# Sequence variants of a nanobody against GrpE

The target is the GrpE protein from Chitinophaga.

Target sequence: MDPLLTLHIRIINQVFELDKKTTAKPELLSLQRNIDRIKQHFEEAGYTILNPLGEPYRETRVDYEASITGDMAAEMEIVNVIKPVVYYTEGGQKSILQKGVVIAAAK

Starting nanobody (both chains are numbered sequentially): EVQLVESGGGLVQPGGSLTLSCAASGFTISDAFMAWYRQAPGKKRELVAYIDSDGSTNYMKSVKGRFTISRDNAKNSVYLQMNSLRAEDTAVYYCAAFPYDDVPNYWGQGTLVTVSS

Structure prediction before any mutation:
């Protein structure tokens, strides 16, 4: 992978962790504006940062790696996101730069 | 180069105990989500236990109360203490690392645990 793209993904992962930490603590919510603006700059540069938390788990998805906690069930959802999905669009072509790392469980 | 090297597997009788070790090099385990997986013949790989950077742990239902995941940051190692082993615990056990701020995820080569009379 291009070293610059690798650097950007590392920064995106840090922004993702900041977003999770600030969302969890009301006294830190004022930082959300700065976090959102940083994410917007990456989006303007062609990156898409997807947090699939709470989405239905789909075995057919190729953009994340999922581990199941608990028993399999007919309806599963994503209950923890360790790494976000990161896409990069260049010249109209979208590619997966980082597969998400998620934990799924029965609803 | 990142490496995860599992050890401690072997043949054990039902009711026995084993301690699996995972020695990490090339990254710091406290900066990663660390997990043990296992895969029995003909079955999908399943998540057994994990430990997050803040020390919080989670276990699959069938091993809760029998298995304990832990880490030693000084030795850059993760452990799985397995007690009251059962035949259904027979599998190849894998250590996995999901560094929070790095792109690659890492897997060990696995260590075989056989629980048999």
């Amino acid at each position: 992978m291009d070293p610059l793209l690798t650097l950007h993904i590392r920064i995106i992962n840090q922004v993702f962790e900041l977003d999770k930490k600030t969302t969890a603590k009301p006294e830190l919510l004022s930082l959300q504006r700065n976090i959102d603006r940083i994410k917007q700059h990456f989006e303007e540069a062609g990156y898409t940062i997807l947090n699939p938390l709470g989405e239905p788990y789909r075995e057919t998805r190729v953009d994340y790696e999922a581990s199941i906690t608990g028993d399999m069930a007919a309806e599963m959802e994503i209950v923890n996101v360790i790494k976000p999905v990161v896409y990069y669009t260049e010249g109209g072509q979208k590619s997966i730069l980082q597969k998400g790392v998620v934990i799924a469980a029965a609803k | 180069e990142v490496q995860l090297v599992e050890s401690g597997g072997g043949l054990v009788q039902p009711g026995g105990s084993l301690t699996l070790s995972c020695a990490a090099s090339g990254f710091t385990i406290s900066d990663a989500f660390m997990a043990w997986y296992r895969q029995a013949p003909g079955k999908k790989r399943e998540l057994v236990a994990y430990i997050d950077s803040d020390g919080s742990t989670n276990y699959m239902k069938s091993v809760k109360g029998r298995f304990t995941i832990s880490r030693d940051n000084a030795k850059n190692s993760v452990y799985l203490q397995m007690n009251s082993l059962r035949a259904e615990d027979t599998a190849v056990y894998y250590c996995a690392a999901f560094p929070y701020d790095d792109v690659p995820n890492y897997w060990g080569q696995g260590t075989l645990v056989t629980v048999s009379s």

Every structure and effect described here is a computational prediction, and none has been measured in the laboratory.

## 1. P99W

Binder P99, in CDR3, makes a backbone hydrogen bond to target K83. With P99W, predicted affinity is lower. The complex cannot be modelled reliably, but proline's rigid ring may help shape the loop.

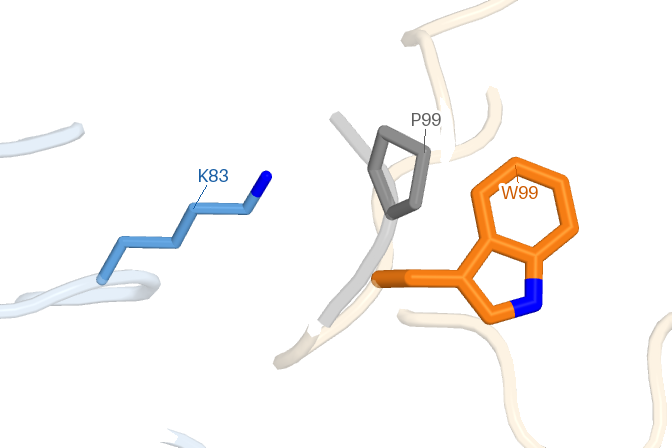
P99W beside target K83, with the old side chain gray, the new one orange and target residues blue. Dashes in these pictures mark polar contacts in a single prediction; the text goes by what most predictions agree on, which may be fewer bonds.

## 2. P99W and V103D

P99W is now paired with V103D, at a CDR3 valine that rests on target I9 and makes a backbone hydrogen bond to target K83. Predicted binding is greatly reduced, and the pose is uncertain. The larger loss than with P99W alone suggests that a charge is unwelcome beside the nonpolar I9.

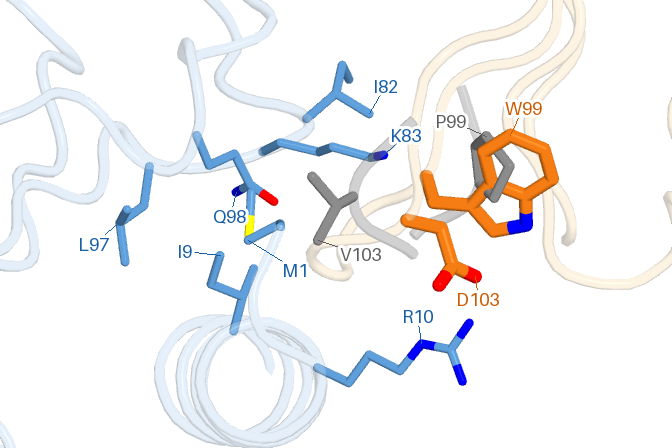
P99W and V103D laid onto the earlier pose, near target I9, R10 and K83.

## 3. F98A

F98A removes a CDR3 ring that lies against target V101. The mutation is predicted to be neutral and is not retained. Alanine only grazes target I82 and K83, so the ring's contact appears dispensable.

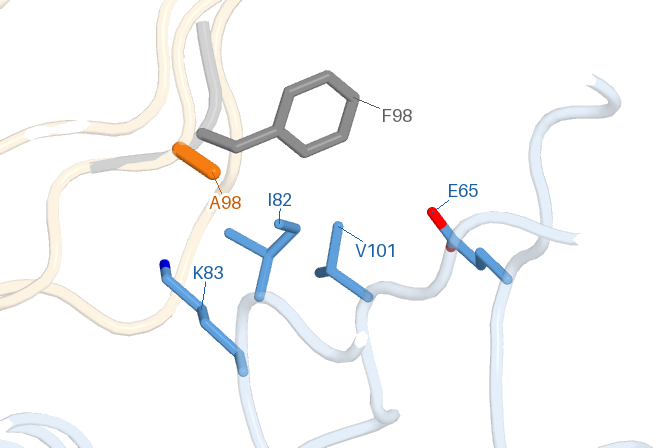
F98A with target E65, I82, K83 and V101.

## 4. F98M

F98M replaces the same ring beside target V101 with a flexible side chain. This variant is predicted to bind worse. No dependable structure emerges to explain why methionine fares less well than alanine.

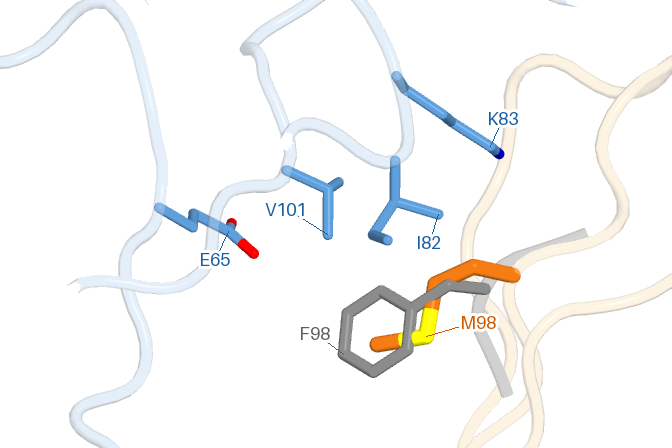
F98M with target E65, I82, K83 and V101.

## 5. F33I and N105P

F33I alters the CDR1 ring that covers target I82, while N105P replaces a CDR3 asparagine hydrogen-bonded to target K83. Together they are predicted to be deleterious. The pose is unresolved, and either mutation could be responsible.

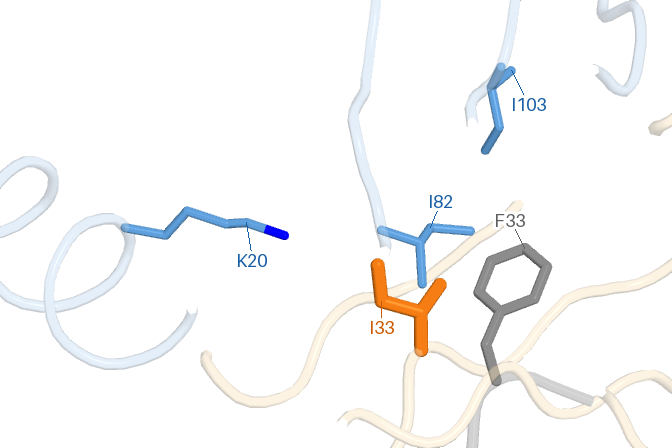
F33I with target K20, I82 and I103.

## 6. Y50I

In CDR2, Y50I changes a tyrosine in only light contact with target N80. Predicted binding is reduced, with no trustworthy pose. So faint a contact does not explain the loss.

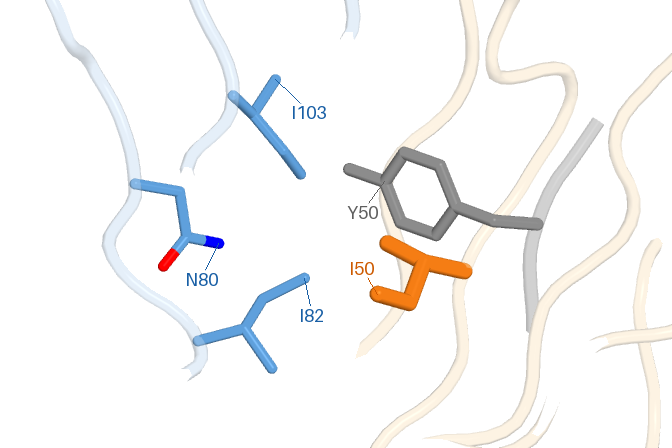
Y50I with target N80, I82 and I103.

## 7. N58L

N58L puts a nonpolar side chain where a CDR2 asparagine brushes target T69. Predicted affinity is lower. Although the new contacts are uncertain, an amide may suit the neighbouring threonine better than leucine does.

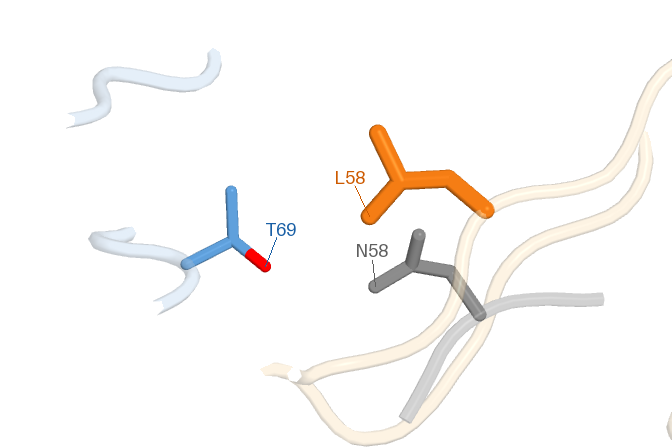
N58L beside target T69.

## 8. F33M

F33M changes only the CDR1 residue lying on target I82. It is predicted to be highly damaging and leaves the binder without a reliable placement. A flat, rigid ring may cover the isoleucine in a way that methionine cannot.

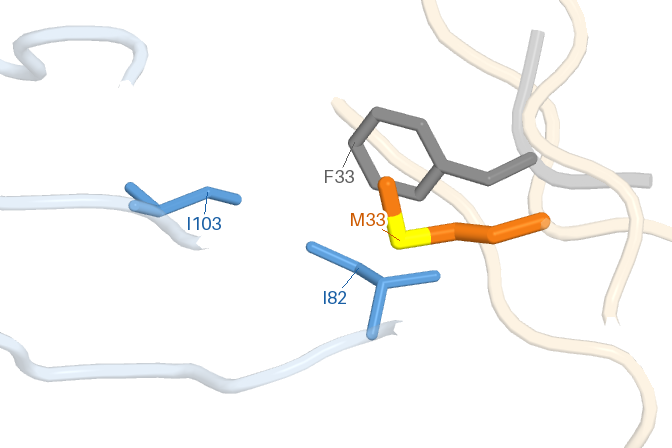
F33M with target I82 and I103.

## 9. F98L and P99D

F98L and P99D alter adjacent CDR3 residues that contact target V101 and K83, respectively. The double mutant is predicted to bind worse. Its pose is doubtful, and this round alone cannot apportion the loss.

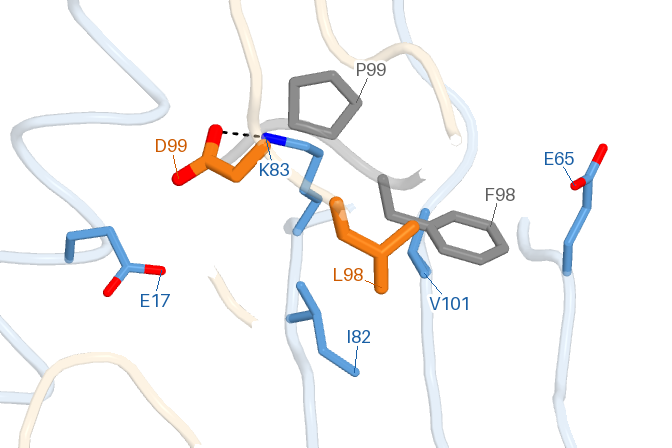
F98L and P99D near target I82, K83 and V101.

## 10. F98L

Here F98L alone replaces the ring on target V101. Predicted affinity is far lower, again without a secure pose, so P99D seems to have softened the loss in round 9. Since alanine is tolerated while leucine and methionine are not, shape may matter more here than hydrophobicity.

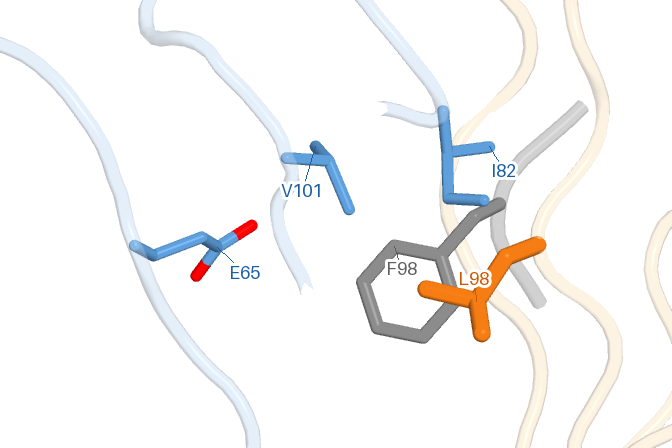
F98L with target E65, I82 and V101.

## 11. Y100R and N105H

Y100R replaces a CDR3 tyrosine resting on target E17 and I82, and N105H changes the asparagine bonded to target K83. Predicted binding is improved, and both mutations enter the parent sequence, the best design so far.

Binder R100 lies against target E17, forms a salt bridge with it and makes a backbone hydrogen bond to target N13, although it approaches the like charge of target K20. Binder H105 hydrogen-bonds to target E65, and binder D31 to target Q14. Charge pairing with E17 on the target helix is a plausible cause, but neither mutation is tested alone.

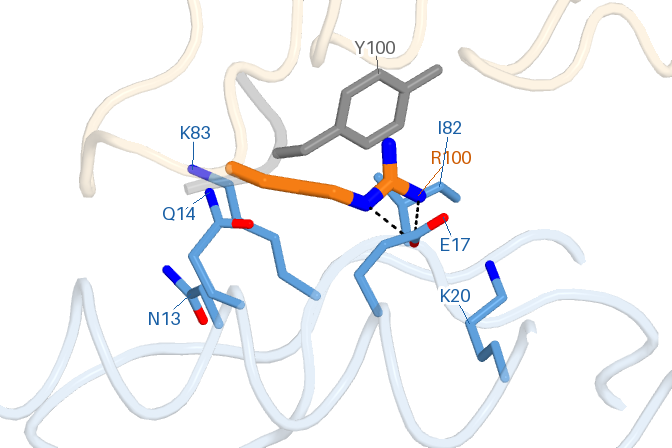
Y100R near target N13, E17, K20 and I82.

## 12. Y50F

In the new parent sequence, binder Y50 hydrogen-bonds to target N80 and leans on target I103. Y50F removes its hydroxyl, and predicted affinity is lower.

The ring still meets I103, but the N80 bond is gone. Framework K44 and R45 gain salt bridges to target E59 and E65, binder H105 switches to target K83, and binder D31 releases target Q14. The hydroxyl, also absent in Y50I, probably helps in this setting.

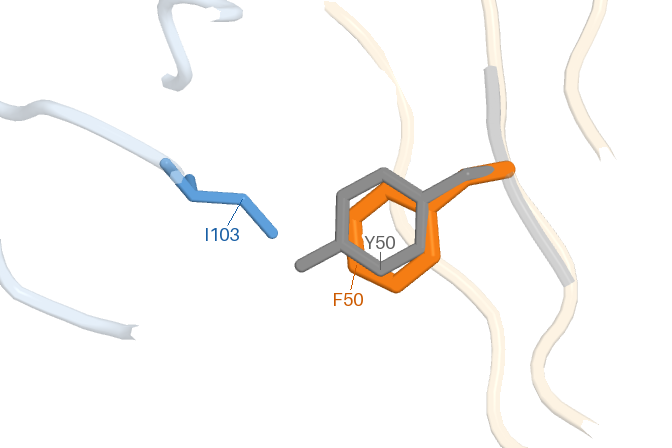
Y50F beside target I103, with the old binder laid onto the new pose.

## 13. Y59R and V103Y

Y59R changes a CDR2 residue that skims target T69, and V103Y enlarges the valine contacting target I9 and K83. The variant is predicted to bind much worse. Binder R59 remains peripheral, whereas Y103 loses both the I9 packing and the backbone bond to K83, and hydrogen bonds elsewhere also disappear. Tyrosine may be too bulky here, though Y59R could contribute.

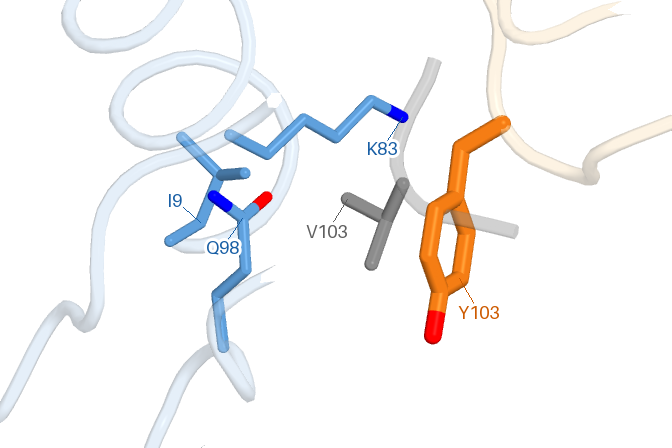
V103Y with target I9, K83 and Q98.

## 14. D52W and P104D

D52W replaces a CDR2 aspartate that pairs with target K20 but sits near the like-charged target E17. P104D changes a CDR3 proline in marginal contact with target K83. The combination is predicted to be damaging.

Binder W52 spreads over target K20, N80 and I82, and binder D104 gains a backbone bond to K83 while V103 loses its own. The added packing may not repay the lost salt bridge or a loosened loop.

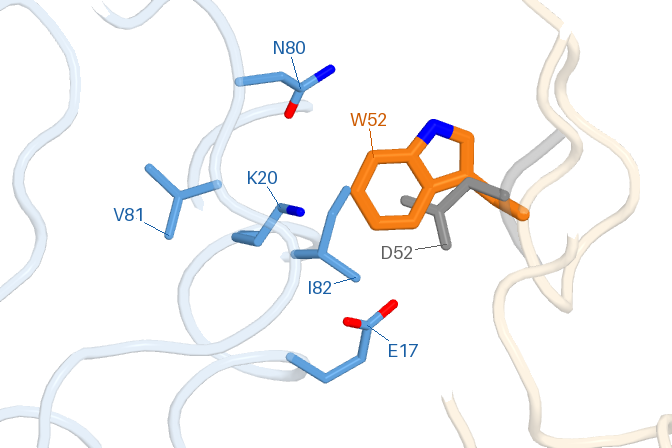
D52W near target E17, K20, N80 and I82.

## 15. D31H

D31H alters the CDR1 aspartate hydrogen-bonded to target Q14. Predicted binding is essentially unchanged, and the parent sequence keeps D31. Histidine finds no stable partner, while other contacts shift and binder D102 gains a salt bridge to target R10. The original bond therefore seems expendable.

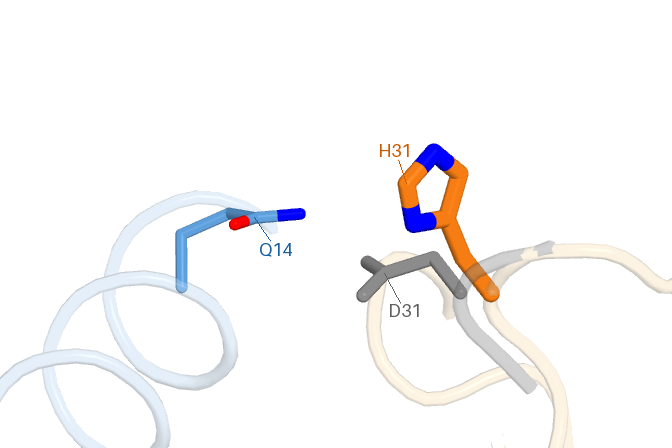
D31H beside target Q14.

## 16. D101T

Binder D101, in CDR3, holds target R10 through a salt bridge and a backbone hydrogen bond. D101T is predicted to be beneficial and is carried forward.

Threonine settles against target Q14, and binder D102 takes over the salt bridge to R10. Binder R100 gains packing on target I82 but loses its bond to target N13. One aspartate may suffice for R10, leaving position 101 better served by a small neutral side chain.

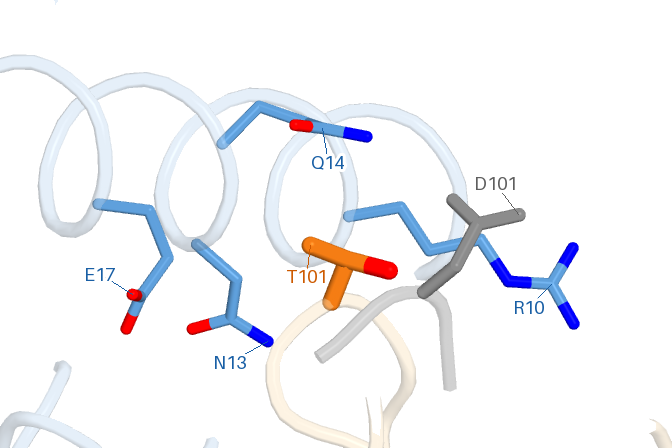
D101T with target R10, N13, Q14 and E17.

## 17. F33S and F98D

F33S and F98D exchange the binder's rings on target I82 and V101 for small polar groups. Predicted binding is sharply reduced, and no convincing pose remains. The loss fits the earlier sensitivity of position 33, although a charge beside V101 may also be costly.

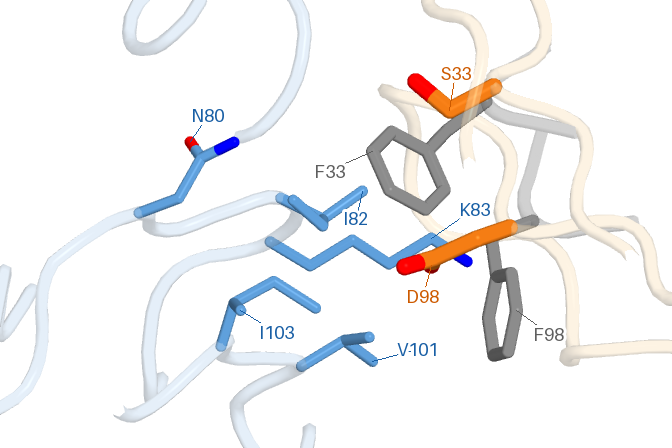
F33S and F98D laid onto the earlier pose, near target I82, V101 and I103.

## 18. V103P and H105N

V103P replaces the valine that touches target I9 and bonds through the backbone to target K83. H105N restores asparagine where histidine now only brushes target E65 and V101. Predicted affinity is higher, and this variant becomes the parent sequence.

Binder P103 keeps both of valine's contacts, and N105 again hydrogen-bonds to K83. Binder T101 engages target R10 and N13, and framework K44 pairs with target E59, although binder Y50 loses its bond to target N80. Proline may stiffen the loop in a suitable shape, but its effect cannot be separated from that of H105N.

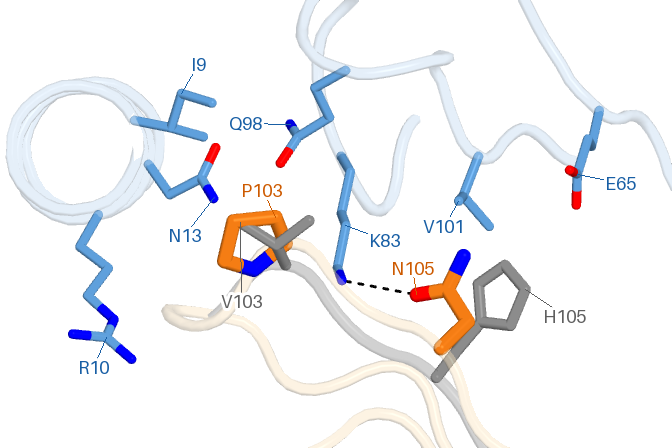
V103P and H105N near target I9, E65, K83 and V101.

## 19. P103R

P103R puts a long, charged side chain in place of the proline contacting target I9 and K83. It is predicted to be strongly deleterious. The backbone bond survives, but the I9 packing is lost, as are the links from binder K44 and N58 to target E59 and T69. With the aspartate and tyrosine variants, this suggests that position 103 needs a compact nonpolar residue.

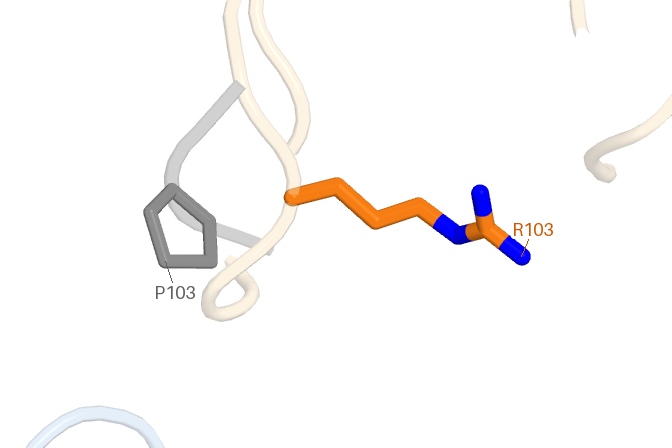
P103R with the old binder laid onto the new pose and no target residue near enough to draw.

## What the predictions favor

The best design is that of round 18, which differs from the start by Y100R, D101T and V103P and is predicted to bind far better.

Final nanobody: EVQLVESGGGLVQPGGSLTLSCAASGFTISDAFMAWYRQAPGKKRELVAYIDSDGSTNYMKSVKGRFTISRDNAKNSVYLQMNSLRAEDTAVYYCAAFPRTDPPNYWGQGTLVTVSS

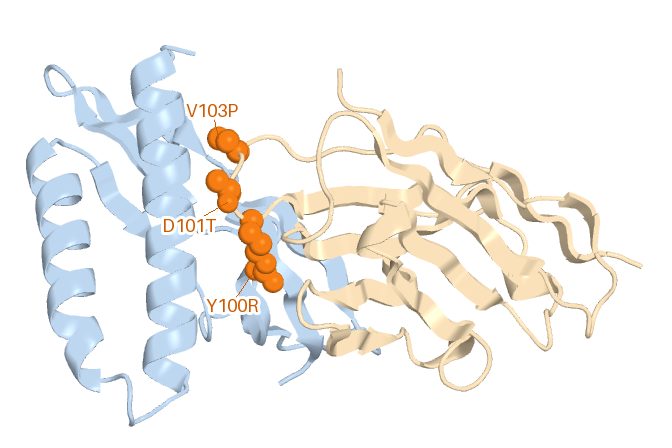
The final complex, with the target pale blue, the binder pale orange and side chains that differ from the start as orange spheres.

The predictions favor a CDR3 that spans the target's helix and the strand bearing K83. Along the helix, they prefer arginine at binder position 100 opposite target E17, neutral threonine at 101 near target N13 and Q14, aspartate at 102 for target R10, and proline or valine at 103 against target I9. Target K83 is held by backbone bonds from binder residues 99 and 102 to 104, and by a hydrogen bond from N105.

Outside CDR3, the favored design keeps aromatic F33 on target I82, tyrosine at 50, and the amide of N58 at target T69. Framework Y37 and L47 meet target S67, and framework K44 and K61 pair with target E59 and D71, although none of these framework positions is varied.

The predictions argue against charged or bulky residues at binder position 103, loss of the ring at 33, and tryptophan at 99. At 98 they accept phenylalanine or alanine but disfavor leucine and methionine, so one hydrophobic side chain cannot be assumed to stand in for another.